The target is a nuclear transport factor 2 family protein from Cytophagales, possibly a single domain of it. Its binding site consists mainly of strands and loops, with a small helical contribution. The binder is an antibody Fv. Both the complexes and the binding outcomes described here are computed predictions, not measurements.

Target sequence: MENKSKRDEIIEVVNKLFIYTDTRQWSRLQDEVFTPIVQFDRGQEGTVDLSGADIARLWNEGFRDLGAIHHQAGNYLVSFGHESIEADVFCYAVAYHFTKSDPVEKLREFVGQYNLHVVLTDQGWRIDSFKYTLTYRSPDATTL

Starting design: VH: EVQLQESGPSLVKPSQTLSLTCSVTGDSVTRNLWSWIRKFPGNKLEYMGYIDDDGDTYYHPSLKSRISITRDTSKNQHYLQLSSVTTEDTATYYCANFGLTYWGEGTLVTVSA VL: DIVLTQSPATLSVTPGDSVSLSCRASQSVRFYLHWYQQKSHESPRLLIKYAAVLESGIPSRFSGSGSGTDFTLSINSVETEDFGMYFCQQRYRGSVTFGGGTKLEIK

In silico complex, binder last:
């Protein structure tokens, strides 16, 4: 059995966030990625505390019109907090969204960063705070 | 499913070391993190500390100089030692998982001369 | 330490009554507040986690609400099996503390 570091375990949970979102495994987000309640930072709409089940439902609805979704993440910074049972995680991500609208599939590219907080539970590490910050989107109707 | 059982002496003299065993069934002691809690007369509960899956420990600051939590993976057990006890350490001692969802039955330990 | 203050200390009710138990934290614990029941000669039993999430196997007459410093456990239509002690517990930033408890007893 390979012994993973706490950092490696935390990064794997963040990777599961993206992989389970891309593959629409909403129940696995709830069970393996999120705490039962998660602070979701919506930018200008402020923060809200939502259940993992509510987040899964909202994302299933929000991604309903998309075809393929792909996130590629990297540049992880993990900063441990109190007694090494919590940590802040920073990463970059590029997301590709395809629409499935009739009849042409369209690609959108989103470049941004995540600020996450994780806590240790009986089931391992879980995300209890989630913030995404968009850097830019392509194609963009406005000229950059 | 997961069951926890405390064992050890029910009477300890002042200045001695209190030693308790938690036996775990239905789960591996290396699969989870394990806690000790005590309940004083008068229903006051105090979280004492935990041991993680790497064997690293956390202890309540007020107990840090006197407490030791250890484990034996071959016996699927974890242990509490509390040194230099006084009558103020008289309590019911519980073992539990980290999330405090599974609790042992508890064992009353009386510290008296 | 974060102090959790439960009120009332004792609540006497008739089966069928609906009740609310209070837990106040000395500083914000956000949603990291949990509720336990302990009957005589039994170990504590988790009822509500993260302020409002019902633990699996717990009857739906139990519910929790609140965030930050003020939390409530509600029991809708108390049953005879519900009498006993109720504790709140927090785990915020590595600190773990319990409230002093509320005794729910038959009137």
């Amino acid at each position: 059995m390979e012994n993973k570091s706490k950092r490696d375990e935390i990064i794997e949970v963040v990777n599961k966030l993206f992989i389970y979102t891309d593959t629409r495994q909403w129940s696995r987000l709830q069970d393996e990625v999120f705490t039962p309640i998660v602070q979701f930072d919506r930018g200008q709409e402020g923060t809200v505390d939502l259940s993992g089940a509510d987040i899964a439902r909202l994302w299933n609805e929000g991604f309903r019109d998309l075809g393929a979704i792909h996130h590629q993440a990297g540049n992880y910074l993990v900063s441990f907090g109190h007694e090494s049972i919590e940590a802040d995680v920073f990463c970059y991500a590029v997301a590709y969204h395809f629409t499935k609208s009739d009849p042409v599939e369209k690609l959108r590219e989103f470049v941004g960063q995540y600020n996450l907080h994780v806590v240790l539970t009986d089931q391992g590490w879980r995300i209890d705070s989630f913030k995404y910050t968009l850097t830019y989107r392509s194609p963009d109707a406005t000229t950059l | 499913e997961v069951q926890l059982q405390e064992s050890g002496p029910s009477l300890v003299k002042p200045s001695q070391t209190l030693s308790l065993t938690c036996s775990v069934t239905g789960d591996s002691v290396t699969r989870n993190l394990w806690s000790w809690i005590r309940k004083f007369p008068g229903n006051k509960l105090e979280y004492m500390g935990y041991i993680d899956d790497d064997g690293d420990t956390y202890y309540h600051p007020s107990l840090k100089s006197r407490i030791s939590i250890t484990r034996d993976t071959s016996k699927n057990q974890h242990y509490l030692q509390l040194s230099s006890v006084t009558t103020e350490d008289t309590a019911t001692y519980y073992c539990a998982n980290f999330g405090l969802t599974y609790w042992g039955e508890g064992t009353l330990v009386t510290v008296s001369a | 330490d974060i102090v959790l203050t439960q009120s009332p200390a004792t609540l006497s009710v008739t089966p069928g009554d609906s009740v609310s138990l209070s837990c106040r934290a000395s500083q914000s614990v956000r949603f990291y507040l949990h509720w336990y029941q302990q009957k005589s000669h039994e170990s504590p039993r988790l009822l509500i986690k993260y302020a409002a999430v019902l633990e699996s196997g717990i009857p739906s007459r139990f519910s929790g609400s609140g965030s930050g410093t003020d939390f409530t456990l509600s029991i809708n239509s108390v049953e005879t099996e519900d009498f006993g002690m109720y504790f709140c517990q927090q785990r915020y930033r590595g600190s773990v503390t319990f409230g002093g408890g509320t005794k729910l007893e038959i009137k």

Numbering is sequential along each chain. Binder residues are prefixed VH or VL, and unprefixed residues belong to the target. Each mutant is built on and compared with the baseline, the best design up to that point.

## Mutant 1

VL Arg93, in CDR-L3, only grazes His82 and Glu86. The binder is modified through VL R93K, and its predicted affinity holds steady. Lysine keeps the charge and the same marginal contacts, which may explain the tolerance. VH Asn97 and VH Phe98 lose contacts with the Thr121–Asp122 loop, at no evident cost. The baseline is unchanged.

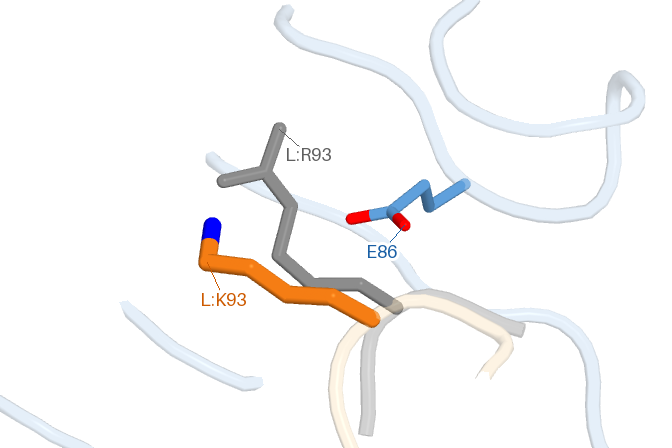
VL R93K beside Glu86, with the old side chain in gray, the new one in orange and the target in blue. Here and below, any dashes link polar atoms that lie close in one sampled model; the discussion ignores those that don't recur across predictions.

## Mutant 2

This mutant combines VH D54R, VH Y58F and VL G94Y. VH Asp54 lies at the edge of Asn3 and Lys6, VH Tyr58 rests against Glu83, and VL Gly94 brushes His82 and Ile85. Predicted engagement of the target wanes, and the mutations are dropped. VH Arg54 hydrogen-bonds to the Lys4 backbone, both new aromatic rings meet Glu83, and VL Arg30 gains a bond to the Asp128 backbone. A positive charge near Lys6 may offset these additions, although no mutation is isolated.

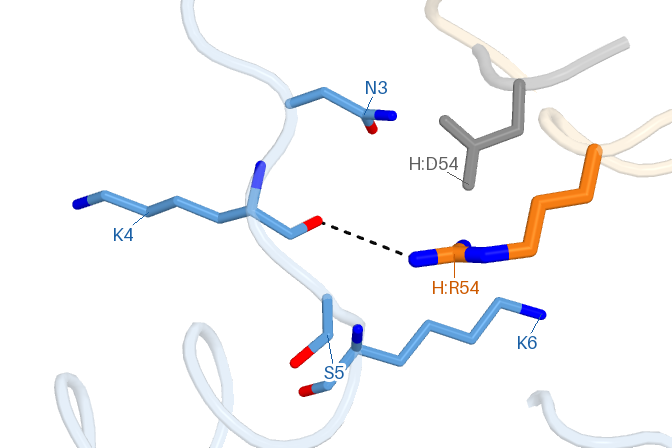
VH D54R with target residues Asn3 to Lys6.

## Mutant 3

VL G94D replaces the same glycine beside His82 and Ile85. Placed in the baseline, it leaves modeled binding where it was and is not kept. The aspartate lies against Glu83, where added contact and charge repulsion may cancel. VL Tyr50 also loses touch with Ile37.

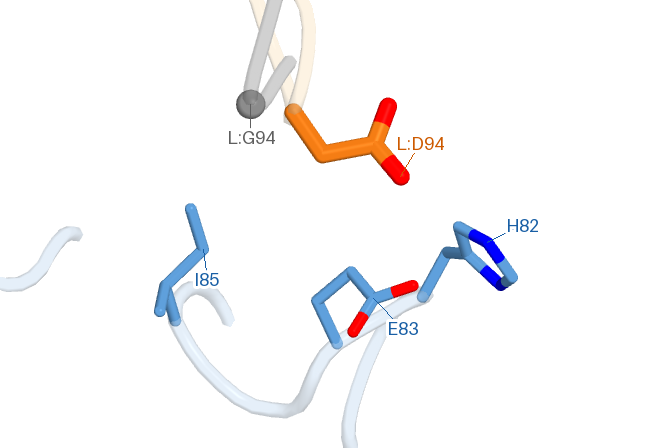
VL G94D with His82, Glu83 and Ile85.

## Mutant 4

VH Thr101, in CDR-H3, has only a glancing contact with Asp122. Under VH T101I, computed affinity holds steady, so the baseline stands. Isoleucine is equally peripheral, suggesting that the hydroxyl contributes little. The contact between VL Tyr50 and Ile37 again lapses.

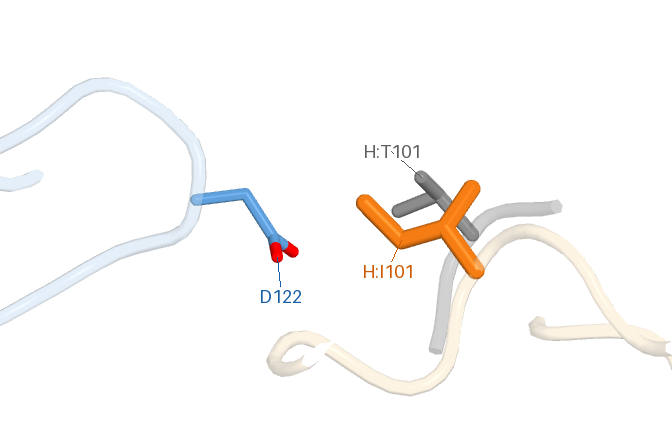
VH T101I with Asp122.

## Mutant 5

VH F98Y, VL R93G and VL S95R are introduced together. VH Phe98 leans on Thr121 and makes a backbone hydrogen bond with Asp122, VL Arg93 skims His82 and Glu86, and VL Ser95 has no stable partner. After these mutations, the binder shows a predicted gain in affinity and becomes the baseline.

VH Tyr98 keeps the backbone bond but not the Thr121 packing, VL Gly93 is marginal, and VL Arg95 makes no lasting contact in this model. The clearest change lies elsewhere: VH Arg31 now forms a salt bridge with Glu9 and engages Asp122 through packing and a backbone-to-backbone bond. VH Asp53 also no longer sits near the like-charged Glu9. Better charge matching probably helps, but no single mutation can be credited.

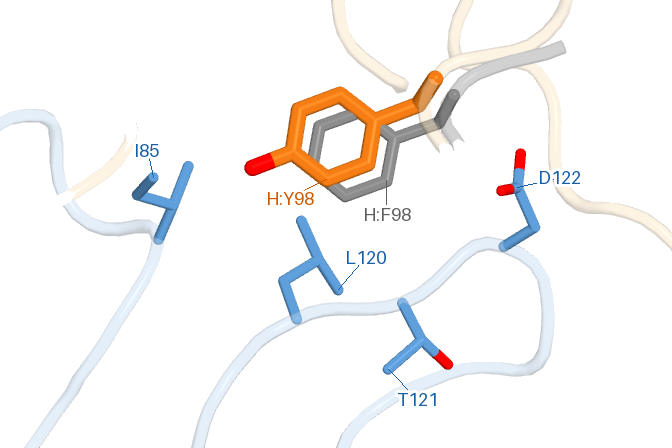
VH F98Y with Ile85, Leu120, Thr121 and Asp122.

## Mutant 6

VH Leu33, in CDR-H1, makes a hydrophobic contact with Leu120. With the binder modified through VH L33I, predicted affinity falls sharply, and leucine is retained. The mutant cannot be placed reliably on the target. Because the two residues are isomers, shape is the likely cause: isoleucine branches next to the backbone and may not fit the same space.

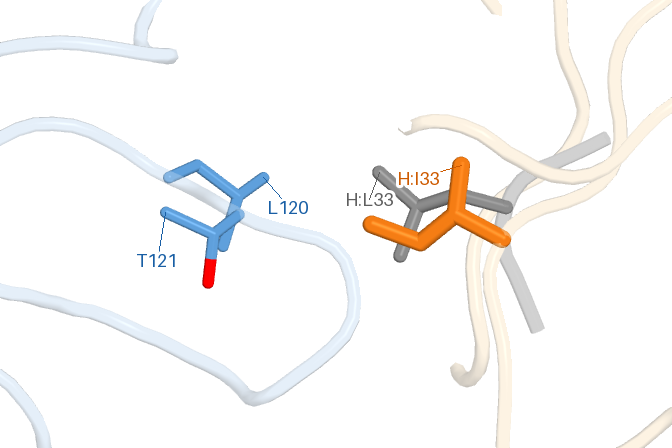
VH L33I with Leu120 and Thr121.

## Mutant 7

VH S28I and VL A52K alter residues in CDR-H1 and CDR-L2 that have no consistent target contact. Modeled engagement intensifies, and both mutations are carried forward. VH Ile28 still has no partner and VL Lys52 just reaches Ile37, so the contacts do not explain the gain.

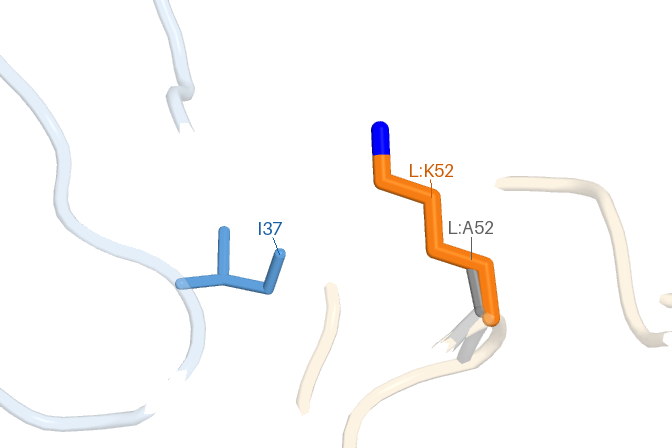
VL A52K with Ile37.

## Mutant 8

VH Asp52, in CDR-H2, forms a salt bridge with Lys6. Placing VH D52T in the baseline shifts predicted binding favorably, and the mutation is adopted. Threonine lightly touches Leu120, VH Asp56 takes up a salt bridge with Lys6, and VL Lys52 settles against Ile37. A small, neutral side chain may suit the edge of Leu120 better than a charge, while the loop's other aspartates satisfy the lysine.

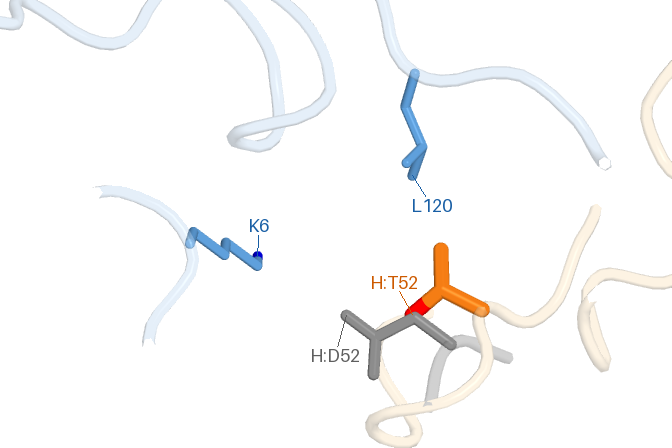
VH D52T with Lys6 and Leu120.

## Mutant 9

The mutations are VH Y50L, VH G99N and VL G93T. In the baseline, VH Tyr50 sits against Ile85, VH Gly99 bonds to Asp122 through its backbone, and VL Gly93 grazes Glu86. Under this combination, computed affinity goes down steeply, and none of it is kept.

VH Leu50 loses Ile85, whereas VH Asn99 adds a hydrogen bond and packing at Asp122. VL Thr93 makes a backbone bond with His82, and VH Tyr58 bonds to the Glu83 backbone. These polar additions may fail to repay the lost aromatic contact, or the larger residues may strain loops that held glycine.

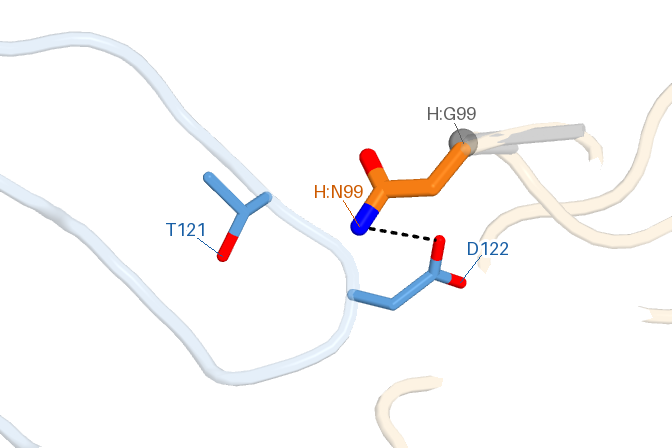
VH G99N with Thr121 and Asp122.

## Mutant 10

VH D54E, VH D56P and VL R95L each alter a salt bridge: by now both aspartates pair with Lys6, and VL Arg95 pairs with Glu83. After these mutations, the binder shows a large predicted loss in affinity, so the baseline remains. No dependable binding orientation emerges. Removing two charges and lengthening the third side chain plausibly weakens both anchors, and proline may also distort CDR-H2.

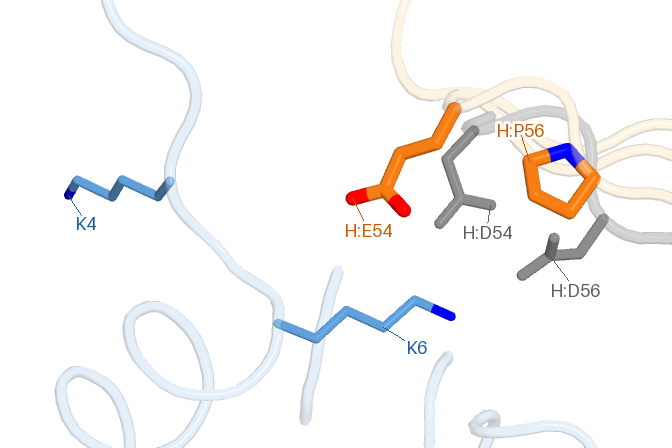
VH D54E and VH D56P with Lys4 and Lys6.

## Mutant 11

VL Arg91, in CDR-L3, has no persistent contact with the target. The binder is modified through VL R91S, and its predicted affinity rises, making this the baseline. Serine has no target partner either, but VH Thr52 now packs against Leu120, while VH Thr30 loses its packing with Asp122. The effect seems indirect, perhaps because removing a bulky side chain lets neighboring loops settle.

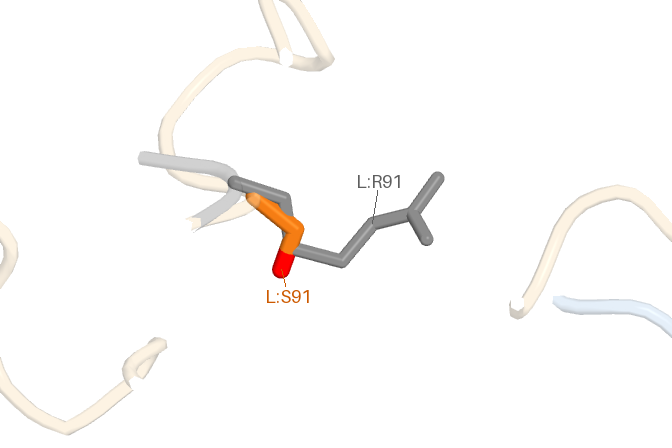
VL R91S, with no target residue near enough to be drawn.

## Mutant 12

VL R30Y replaces a CDR-L1 arginine that holds Asp128 by a salt bridge and a hydrogen bond to its backbone. Predicted engagement wanes, and arginine stays. Tyrosine merely brushes Gln39, and VH Thr52 loses its packing with Leu120, although VH Thr30 regains that with Asp122. The missing charge pair is the likely cost.

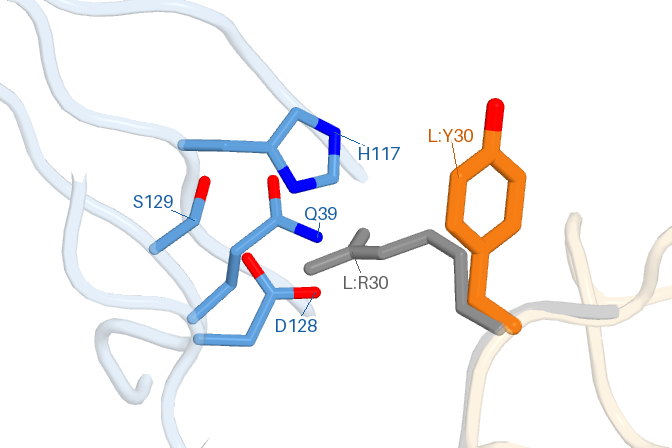
VL R30Y with Gln39, His117, Asp128 and Ser129.

## Mutant 13

VH T52D and VH Y98F restore starting residues and are joined by VH D56E. Beforehand, VH Thr52 contacts Leu120, VH Asp56 pairs with Lys6, and VH Tyr98 lies on Thr121 and makes a backbone bond with Asp122. Placed in the baseline, the set shifts modeled binding unfavorably and is discarded.

VH Asp52 recovers Lys6, but VH Glu56 finds no partner. VH Phe98 keeps only the backbone bond, and VH Thr30 packs against Asp122. Trading one salt bridge for another while giving up packing may explain the decline, consistent with mutant 8.

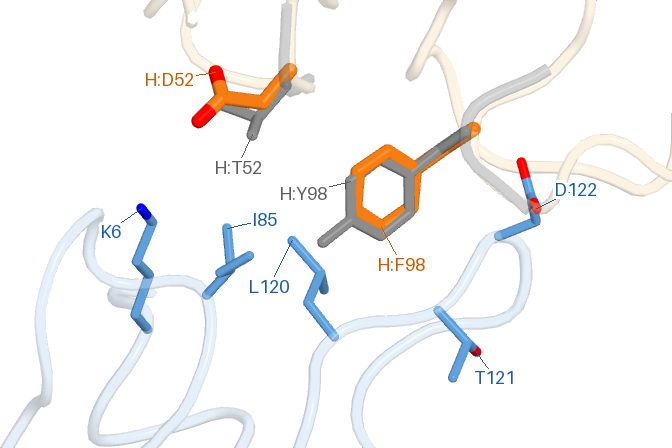
VH Y98F and VH T52D with Lys6, Ile85, Leu120, Thr121 and Asp122.

## Mutant 14

VL R30P again replaces the arginine that binds Asp128. Under this mutation, computed affinity goes down, and the baseline is retained. Proline makes no stable target contact, and VH Thr52 again loses its packing with Leu120. Similar outcomes for such different residues as tyrosine and proline point to the loss of arginine as the cause.

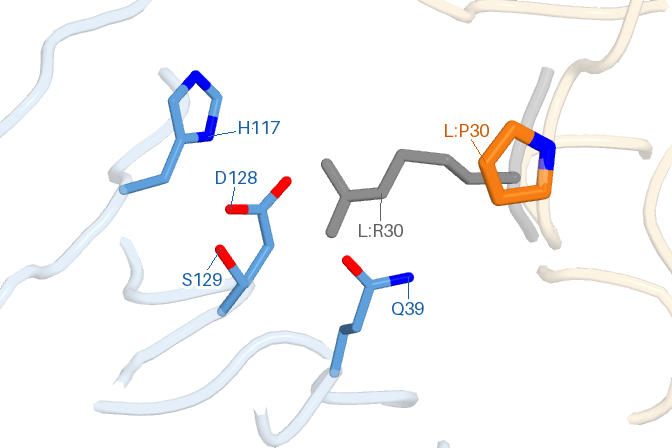
VL R30P with Gln39, His117, Asp128 and Ser129.

## Mutant 15

VH Y50D, VH T52L and VL Y32F change the residues that contact Ile85, Leu120 and Asp128, respectively, the last through both packing and a hydrogen bond. After these mutations, the binder shows a severe predicted loss in affinity, and none is adopted.

The binder shifts on the target. VH Asp50 loses Ile85, VH Leu52 only skims Leu120, and VL Phe32 lies against Val119 and Asp128 without the hydrogen bond. VH Arg31 also releases Glu9 and Asp122. As in mutant 9, a large drop accompanies replacement of VH Tyr50, which suggests a role for its ring without isolating it.

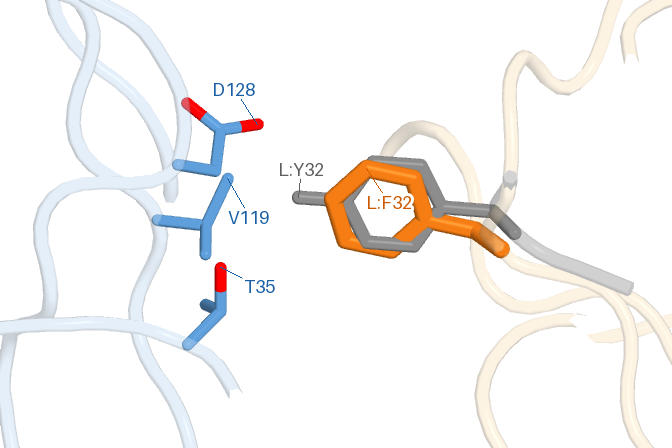
VL Y32F with Thr35, Val119 and Asp128.

## Mutant 16

VH G99K, VL R30Y and VL Y32T replace the glycine bonded to Asp122 and the arginine and tyrosine that hold Asp128. With the binder so modified, predicted affinity falls sharply, and the baseline stands. The model yields no trustworthy arrangement of the complex. VL R30Y alone costs less, so the additional loss probably reflects shortening VL Tyr32, crowding CDR-H3 with lysine, or both.

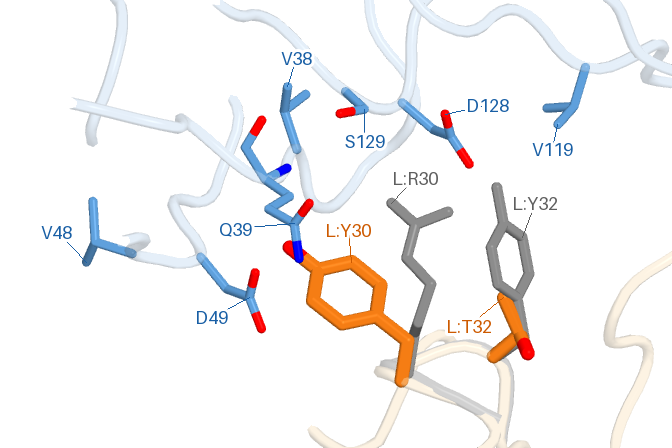
VL R30Y and VL Y32T laid onto the baseline's pose, with Val38, Gln39, Asp49, Val119, Asp128 and Ser129.

## Resulting design and target preferences

The best design is mutant 11, which carries VH S28I, D52T and F98Y together with VL A52K, R91S, R93G and S95R. It is predicted to bind far better than the starting design, with a confidently modeled interface.

Final sequence: VH: EVQLQESGPSLVKPSQTLSLTCSVTGDIVTRNLWSWIRKFPGNKLEYMGYITDDGDTYYHPSLKSRISITRDTSKNQHYLQLSSVTTEDTATYYCANYGLTYWGEGTLVTVSA VL: DIVLTQSPATLSVTPGDSVSLSCRASQSVRFYLHWYQQKSHESPRLLIKYAKVLESGIPSRFSGSGSGTDFTLSINSVETEDFGMYFCQQSYGGRVTFGGGTKLEIK

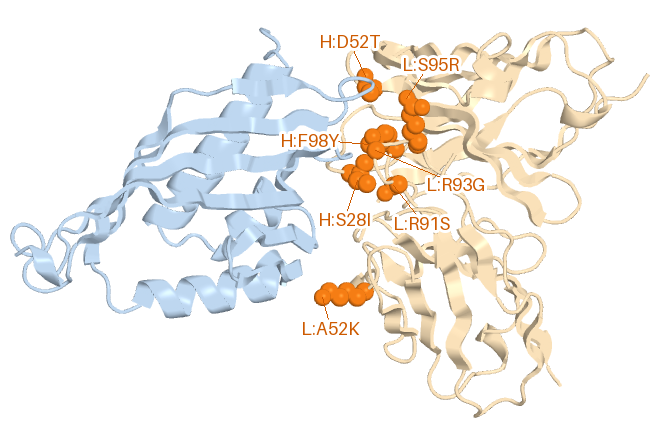
The final complex, with the target in pale blue, the binder in pale orange and side chains that differ from the start as orange spheres.

The predictions favor a binder that pairs with the site's charges and fits its hydrophobic residues closely. Lys6 takes the short acidic side chains of VH Asp54 and VH Asp56, while Glu9, Glu83 and Asp128 take arginines at VH 31, VL 95 and VL 30. VL Tyr32 adds a hydrogen bond to Asp128. Asp122 is held largely through backbone hydrogen bonds, involving VH Thr30, VH Arg31, VH Tyr98 and VH Gly99, along with a bond from VH Asn97. Leu120 suits leucine at VH 33 and a small neutral residue at VH 52, and Ile85 meets the ring of VH Tyr50. Ile37 is covered by VL Phe31, VL Tyr50, VL Lys52 and VL Val53. Just outside the contact surface, serine is favored over arginine at VL 91.

Single mutations argue most directly against isoleucine at VH 33, aspartate at VH 52 and loss of VL Arg30. Combined mutants suggest, less certainly, that a design should avoid replacing VH Tyr50 or VL Tyr32, enlarging VH Gly99, or disturbing the acidic residues facing Lys6. Extra hydrogen bonds do not by themselves improve predicted binding.